Interviewer: The target is ketosteroid isomerase from Bacteroidota: MKSNIETIKELYQDFSKGDTNAIKEKFAPDIEWIQMKGFPNGGHHIGFDAILKNVFQNFGDNWTSWAATIDEYVDAGESVFAIGRYKGTYAKTGKSMTSDFAHRYVLKNGKITKFTQYTDTKLVAEVME

The starting minibinder is: GPKTKEEQIKDLQEKYARLERMKVVAVKKAEDDGESEEVVAATRGNFLMQMMQTAGMIKELKQ

Here is the predicted structure of the unmutated complex.
């Protein structure tokens, strides 16, 4: 059985490859995906289709570049934390930012049931002005 | 009235092409700026995610 931390490490590889089928397979059908309030797509998104449409799609339309990279994974049993940094350049202003984040994943039976984003939303919002 | 399937497919094809051009530019800039391989791969992946979603939507409309 693959460990929770191995599953999350693979998830970020899947993101880097654009492998949406592999990502979907890691999600529980009713996954709750929480983007921090104040972030451009802030709020709750339920299920893979909503996440793909409302969370992942947003970064291509408004940003000339966007990257999330991981500095550290923390194994917390049923949760895994991925600690990292966003880098992005906002298309309308040409301004760039770096913002630290923590991503919390809750897993049950090897599937991700909940994601919560914690990040400095002011740094992201400032480049959109 | 509302867009036909053909018009929706055309819009999505245009979006796919735009995302591909944006990906090429963003990846090249990250490489030229000396960003790490991890940043370059994450930059590329952001566009690939959206391109694959767009391609999937086109496939569904053609069925």
């Amino acid at each position: 059985m693959k460990s929770n931390i191995e599953t999350i490490k693979e998830l970020y590889q899947d993101f880097s490859k654009g492998d949406t089928n592999a990502i979907k397979e890691k999600f529980a059908p009713d996954i709750e995906w929480i983007q921090m309030k104040g972030f451009p797509n802030g709020g709750h998104h339920i299920g893979f289709d909503a996440i793909l449409k409302n969370v992942f799609q947003n970064f291509g339309d408004n940003w000339t570049s966007w990257a999330a990279t991981i500095d550290e994974y923390v194994d917390a049993g049923e949760s895994v934390f991925a600690i990292g940094r966003y880098k992005g350049t906002y298309a309308k202003t040409g301004k760039s930012m770096t913002s630290d984040f923590a991503h919390r994943y809750v897993l049950k039976n090897g599937k991700i049931t909940k994601f919560t984003q914690y990040t400095d939303t002011k740094l992201v919002a400032e480049v959109m002005e | 009235g509302p867009k036909t399937k053909e018009e929706q497919i055309k819009d999505l094809q245009e979006k796919y092409a735009r995302l591909e051009r944006m990906k090429v530019v963003a990846v090249k800039k990250a490489e030229d700026d000396g960003e790490s391989e991890e940043v370059v791969a994450a930059t590329r992946g952001n566009f690939l995610m959206q391109m694959m979603q767009t391609a999937g939507m086109i496939k569904e409309l053609k069925q």

All structures and binding outcomes here are computed predictions, not assay measurements.

What happens with p.Glu35Lys/p.Phe47Tyr/p.Met49Phe?

Designer: Binder Glu35 starts in a salt bridge with target Lys87. Phe47 grazes target Trp63 and Thr64, while Met49 nestles against target Phe15, Gly18, Thr20, Ile23 and Phe56. The combination is predicted to be very harmful, leaving no reliable binding arrangement. Charge repulsion at 35 or crowding at 49 could contribute, but neither change is isolated.

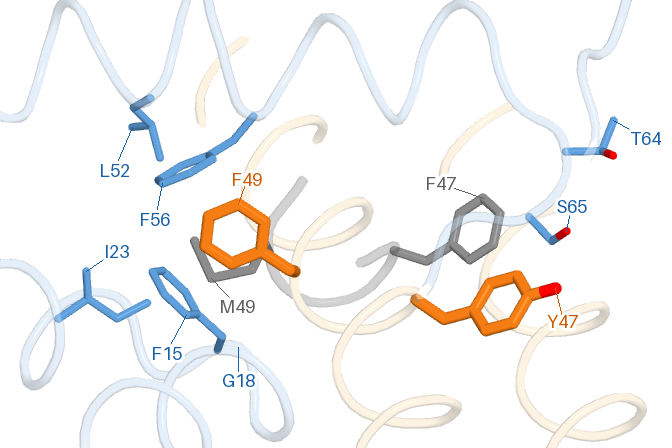
Changes p.Met49Phe/p.Phe47Tyr near target Phe15, Phe56 and Thr64, with old side chains gray, new ones orange and target residues blue. Here and below, any dashes link polar atoms that lie close in one sampled model; the description keeps to bonds found in a majority of the models.

Interviewer: What about p.Leu48Val?

Designer: Binder Leu48 rests against target Lys17, and shortening it is predicted to be harmful. Valine meets target Gly18 instead, and binder Gly45 gains a backbone hydrogen bond with target Ser16. That apparently cannot replace leucine's reach or its greater preference for helices.

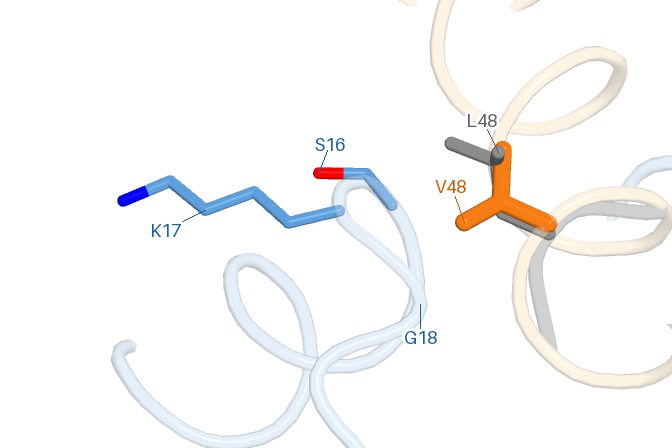
Change p.Leu48Val beside target Ser16, Lys17 and Gly18.

Interviewer: And p.Phe47Tyr alone?

Designer: Binder Phe47 only brushes target Trp63 and Thr64. The added hydroxyl comes out as harmful in the prediction, although it hydrogen-bonds to the Thr64 backbone. The contacts do not explain the loss.

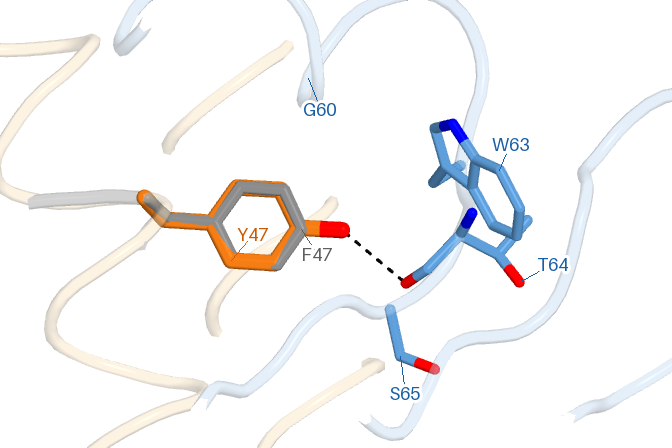
Change p.Phe47Tyr beside target Trp63, Thr64 and Ser65.

Interviewer: How does p.Gly45Ile fare?

Designer: Gly45, in the binder's second helix, lies just within reach of target Phe15, Ser16 and Gly18. Isoleucine is predicted to be severely harmful, with no dependable placement of the binder. The helix probably approaches too closely here to accommodate a branched side chain.

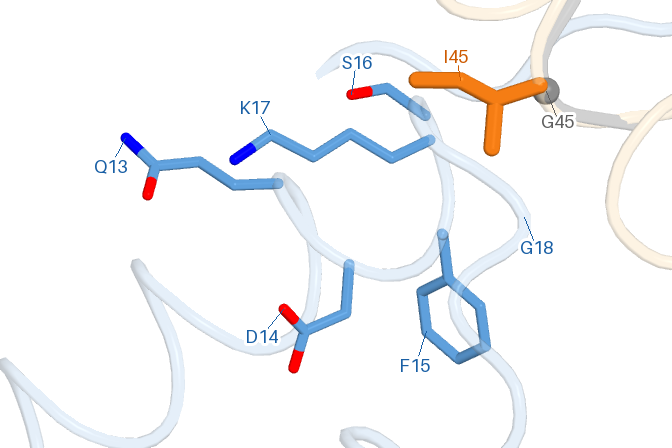
Change p.Gly45Ile, laid onto the earlier design's pose, near target Phe15, Ser16 and Gly18.

Interviewer: What does p.Asn46Met do?

Designer: Binder Asn46 lies against target Trp66. The prediction is very harmful, and the complex becomes uncertain. A longer, nonpolar side chain may fit poorly where a compact amide sits.

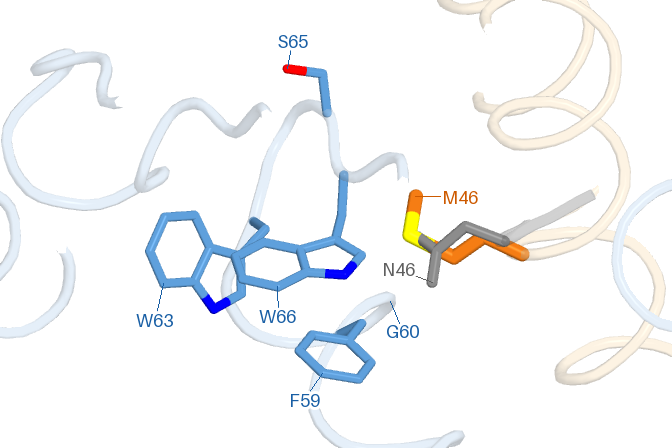
Change p.Asn46Met near target Phe59, Gly60 and Trp66.

Interviewer: And p.Asn46Ile, at the same position?

Designer: This replaces the same contact with target Trp66. It too is predicted to be very harmful, yielding no trustworthy pose. With both flexible and branched hydrophobes failing, the site seems to need asparagine's polarity or shape.

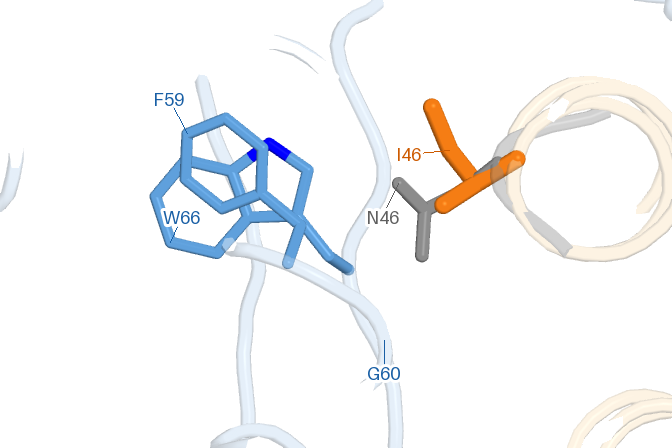
Change p.Asn46Ile, overlaid on the earlier design's pose, near target Phe59, Gly60 and Trp66.

Interviewer: What comes of p.Phe47Gln?

Designer: It removes the binder ring that skims target Trp63 and Thr64, and is predicted to be harmless. Glutamine touches the same pair just as lightly, suggesting that the ring contributes little. The starting design remains the incumbent.

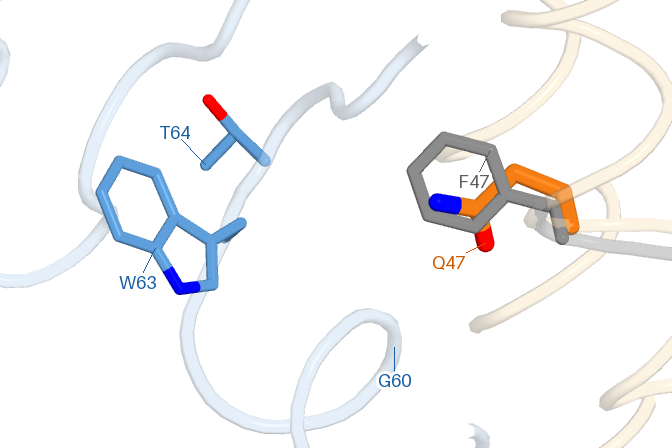
Change p.Phe47Gln near target Gly60, Trp63 and Thr64.

Interviewer: How about p.Met49Leu?

Designer: Binder Met49 occupies the largely hydrophobic patch of target Phe15, Gly18, Thr20, Ile23 and Phe56. Leucine is predicted to be helpful, and this variant becomes the incumbent. Its contacts narrow to target Gly18 and Phe56, so the benefit may come from a less flexible side chain that suits the helix.

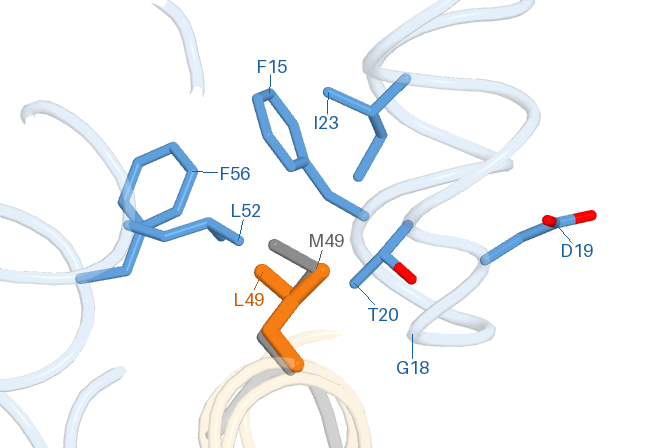
Change p.Met49Leu among target Phe15, Gly18, Ile23 and Phe56.

Interviewer: With Leu49 in place, what about p.Gln50Trp?

Designer: In the incumbent, binder Gln50 hydrogen-bonds to the backbones of target Phe56 and Gly60 and leans on target Gln57. The change is predicted to be helpful and carries forward. Tryptophan keeps the Phe56 bond and spreads over target Phe56, Phe59, Gly60 and Trp66, plausibly burying more aromatic surface while still supplying a hydrogen-bond donor.

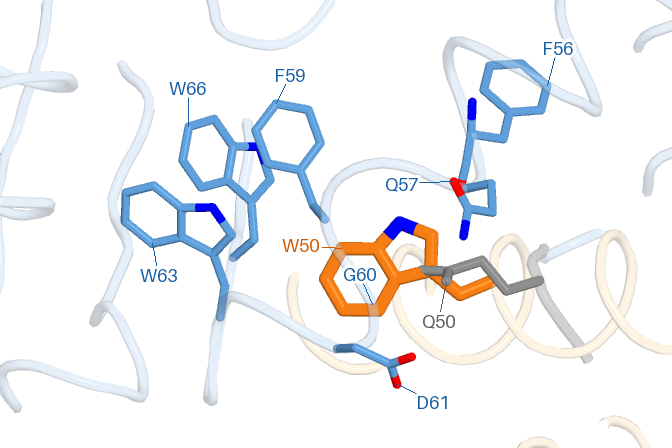
Change p.Gln50Trp among target Phe56, Phe59, Gly60 and Trp66.

Interviewer: What happens in the round with p.Met22Leu/p.Ala42Tyr/p.Gln53Phe?

Designer: Met22, in the binder's first helix, grazes target Gly60, Trp63 and Thr64. Ala42 sits on target Ala67, and Gln53 on target Leu52 and Gln57. Together the changes are predicted to be very harmful.

Leu22 holds no stable contact, Tyr42 reaches target Phe15, Ala67 and Ala68, and Phe53 adds target Lys53. Meanwhile, binder Arg18 loses its salt bridge to target Asp61, and binder Asn46 and Trp50 lose packing against target Trp66 and Phe56, respectively. The larger rings may shift the helix, though no single change can be blamed.

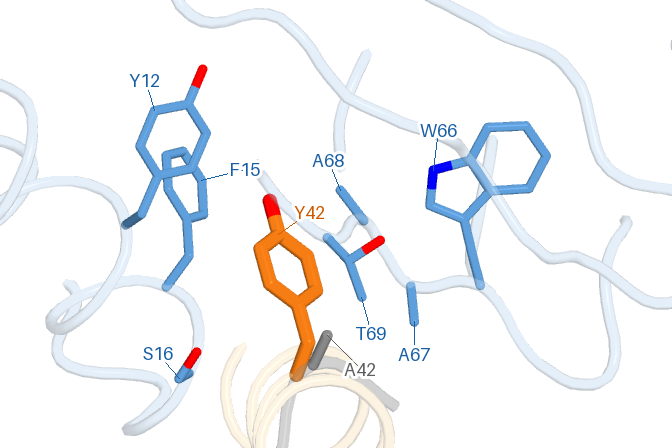
Change p.Ala42Tyr near target Phe15, Ala67 and Ala68.

Interviewer: And p.Phe47His/p.Met52Asp/p.Gln53Ile?

Designer: In the incumbent, Phe47 rests on target Thr64 and Ser65, Met52 on target Thr20, and Gln53 on target Leu52 and Gln57. This set is predicted to be helpful, giving a new incumbent.

His47 hydrogen-bonds to the backbone of target Thr64, Asp52 hydrogen-bonds to target Thr20, and Ile53 adds target Phe56. Binder Met22 now meets target Thr64, and binder Glu35 and Val39 press against target Lys87. The binder loses its Arg18 salt bridge and Trp50's packing against target Phe56. Polar bonds flanking a hydrophobic center may explain the gain, but the credit belongs to the group.

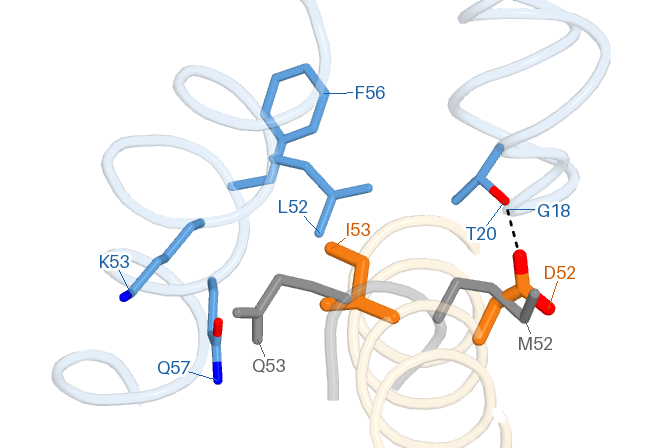
Changes p.Gln53Ile/p.Met52Asp near target Thr20, Leu52, Phe56 and Gln57.

Interviewer: What does p.Trp50Gln do in this background?

Designer: Binder Trp50 now covers target Phe59, Gly60 and Trp66 and bonds to the backbone of target Phe56. Restoring glutamine is predicted to be helpful, so it is kept. Gln50 retains the Phe56 bond and Gly60 contact. Binder Asn46 switches its hydrogen bond from the backbone of target Trp66 to that of Phe59, and Asp52 gains one to the backbone of target Thr20, while binder Met22 and His47 lose some packing.

The preference at 50 seems to depend on its neighbors. With Ile53 nearby, tryptophan's bulk may be unnecessary, and glutamine may let the polar groups settle better.

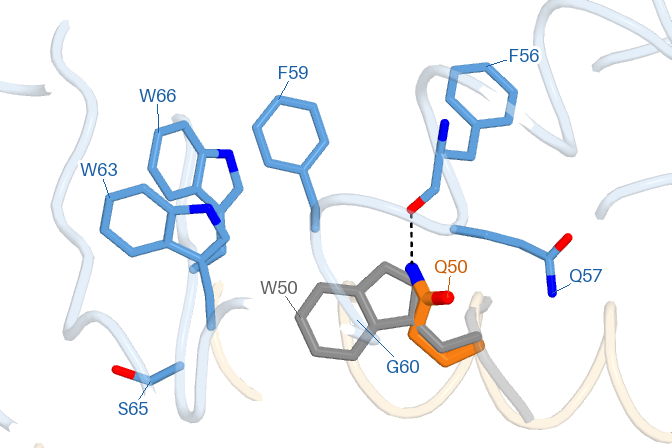
Change p.Trp50Gln among target Phe56, Phe59, Gly60 and Trp66.

Interviewer: How does p.Met57Ile compare?

Designer: Binder Met57 hardly reaches target Gln57. The swap is predicted to be harmless, leaving the incumbent in place. Isoleucine makes the same faint contact, so this position is probably peripheral.

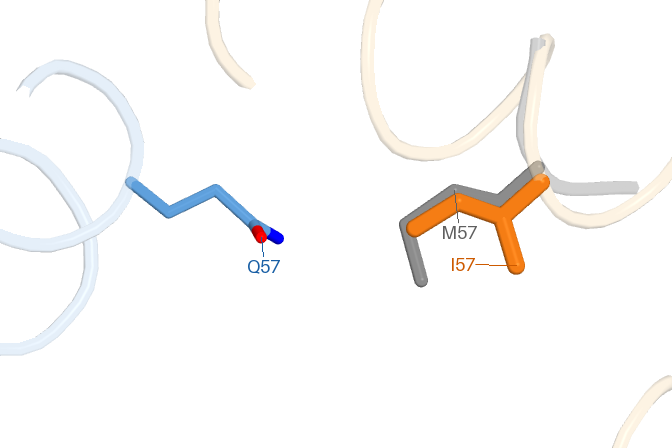
Change p.Met57Ile beside target Gln57.

Interviewer: What about p.Val39Thr?

Designer: Binder Val39 lies against target Thr69 and Lys87. Threonine is harmless by prediction, but brings no gain and is not kept. It only brushes target Ala67, Thr69 and Lys87, suggesting that snug packing here matters little.

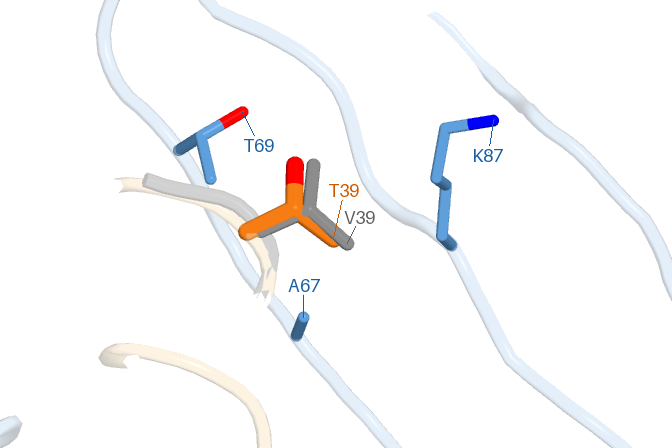
Change p.Val39Thr near target Ala67, Thr69 and Lys87.

Interviewer: And p.Glu35Asp?

Designer: Glu35, in the binder's loop, lies along target Lys87 and forms a salt bridge with it. The shorter acid is predicted to be harmless, and the incumbent stays. Aspartate preserves both interactions, although binder Val39 loses touch with that lysine. Charge appears to matter more than length.

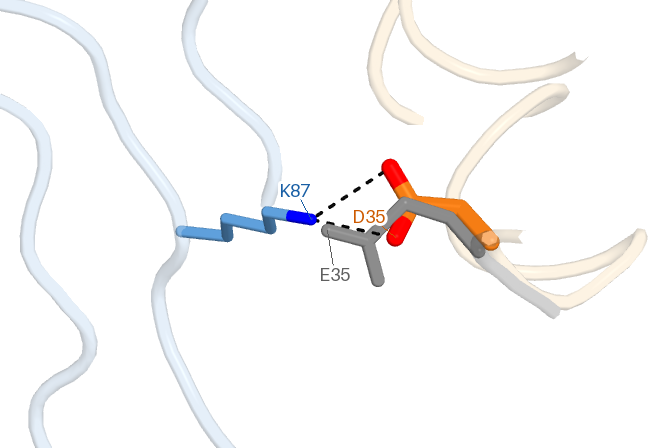
Change p.Glu35Asp beside target Lys87.

Interviewer: What comes of p.Met22Ile/p.Val39Arg/p.Ala42Val?

Designer: Binder Met22 skims target Trp63 and Thr64, Val39 contacts target Thr69 and Lys87, and Ala42 sits on target Ala67. The predicted effect is very harmful. Ile22 grazes target Thr64, Val42 adds target Ala68, and Arg39 hydrogen-bonds to target Thr69 but approaches the like charge of target Arg85. Binder Glu35 loses its packing, and Asn46 its bond to target Phe59. Repulsion, crowding at 42, or both could be responsible.

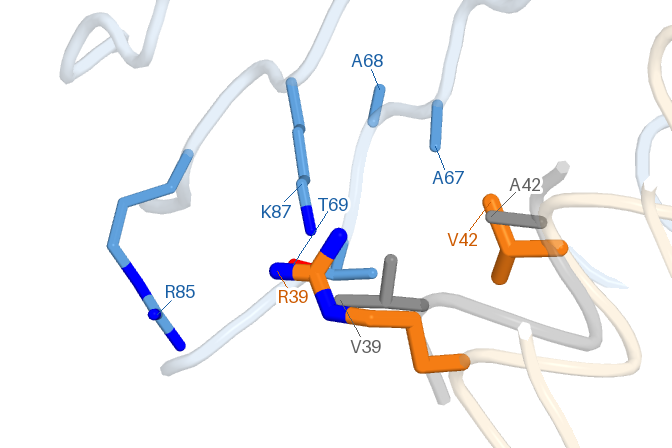
Changes p.Val39Arg/p.Ala42Val near target Ala67, Thr69, Arg85 and Lys87.

Interviewer: Which design ranks highest overall?

Designer: The one carrying p.Phe47His/p.Met49Leu/p.Met52Asp/p.Gln53Ile, predicted to be far better than the start, with a confidently modelled interface: GPKTKEEQIKDLQEKYARLERMKVVAVKKAEDDGESEEVVAATRGNHLLQMDITAGMIKELKQ

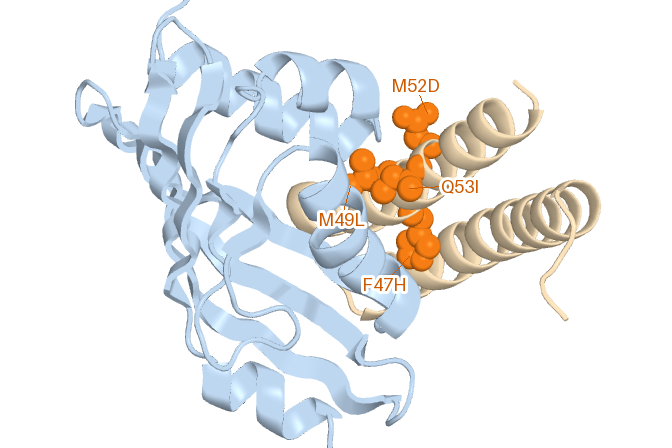
The whole final complex, with the target pale blue, the binder pale orange and side chains that differ from the start as orange spheres.

Interviewer: What does this target want from a binder?

Designer: The predictions favor a closely seated second helix. Leucine at 49 covers target Phe15, Gly18 and Phe56, and leucine at 48 reaches target Lys17. Asparagine at 46 and glutamine at 50 bond to the target backbone, with glutamine preferred over tryptophan only once His47, Asp52 and Ile53 are present. Those three are favored as a set, supplying hydrogen bonds to target Thr64 and Thr20 and hydrophobic contact with target Leu52. At the edges, an acid at 35 pairs with target Lys87, and binder Lys15 with target Asp61.

The predictions argue against bulk at 45, hydrophobic replacements at 46, tyrosine at 47 and valine at 48. Larger residues at 42 and positive charges at 35 or 39 also look risky, though that evidence comes only from combined changes.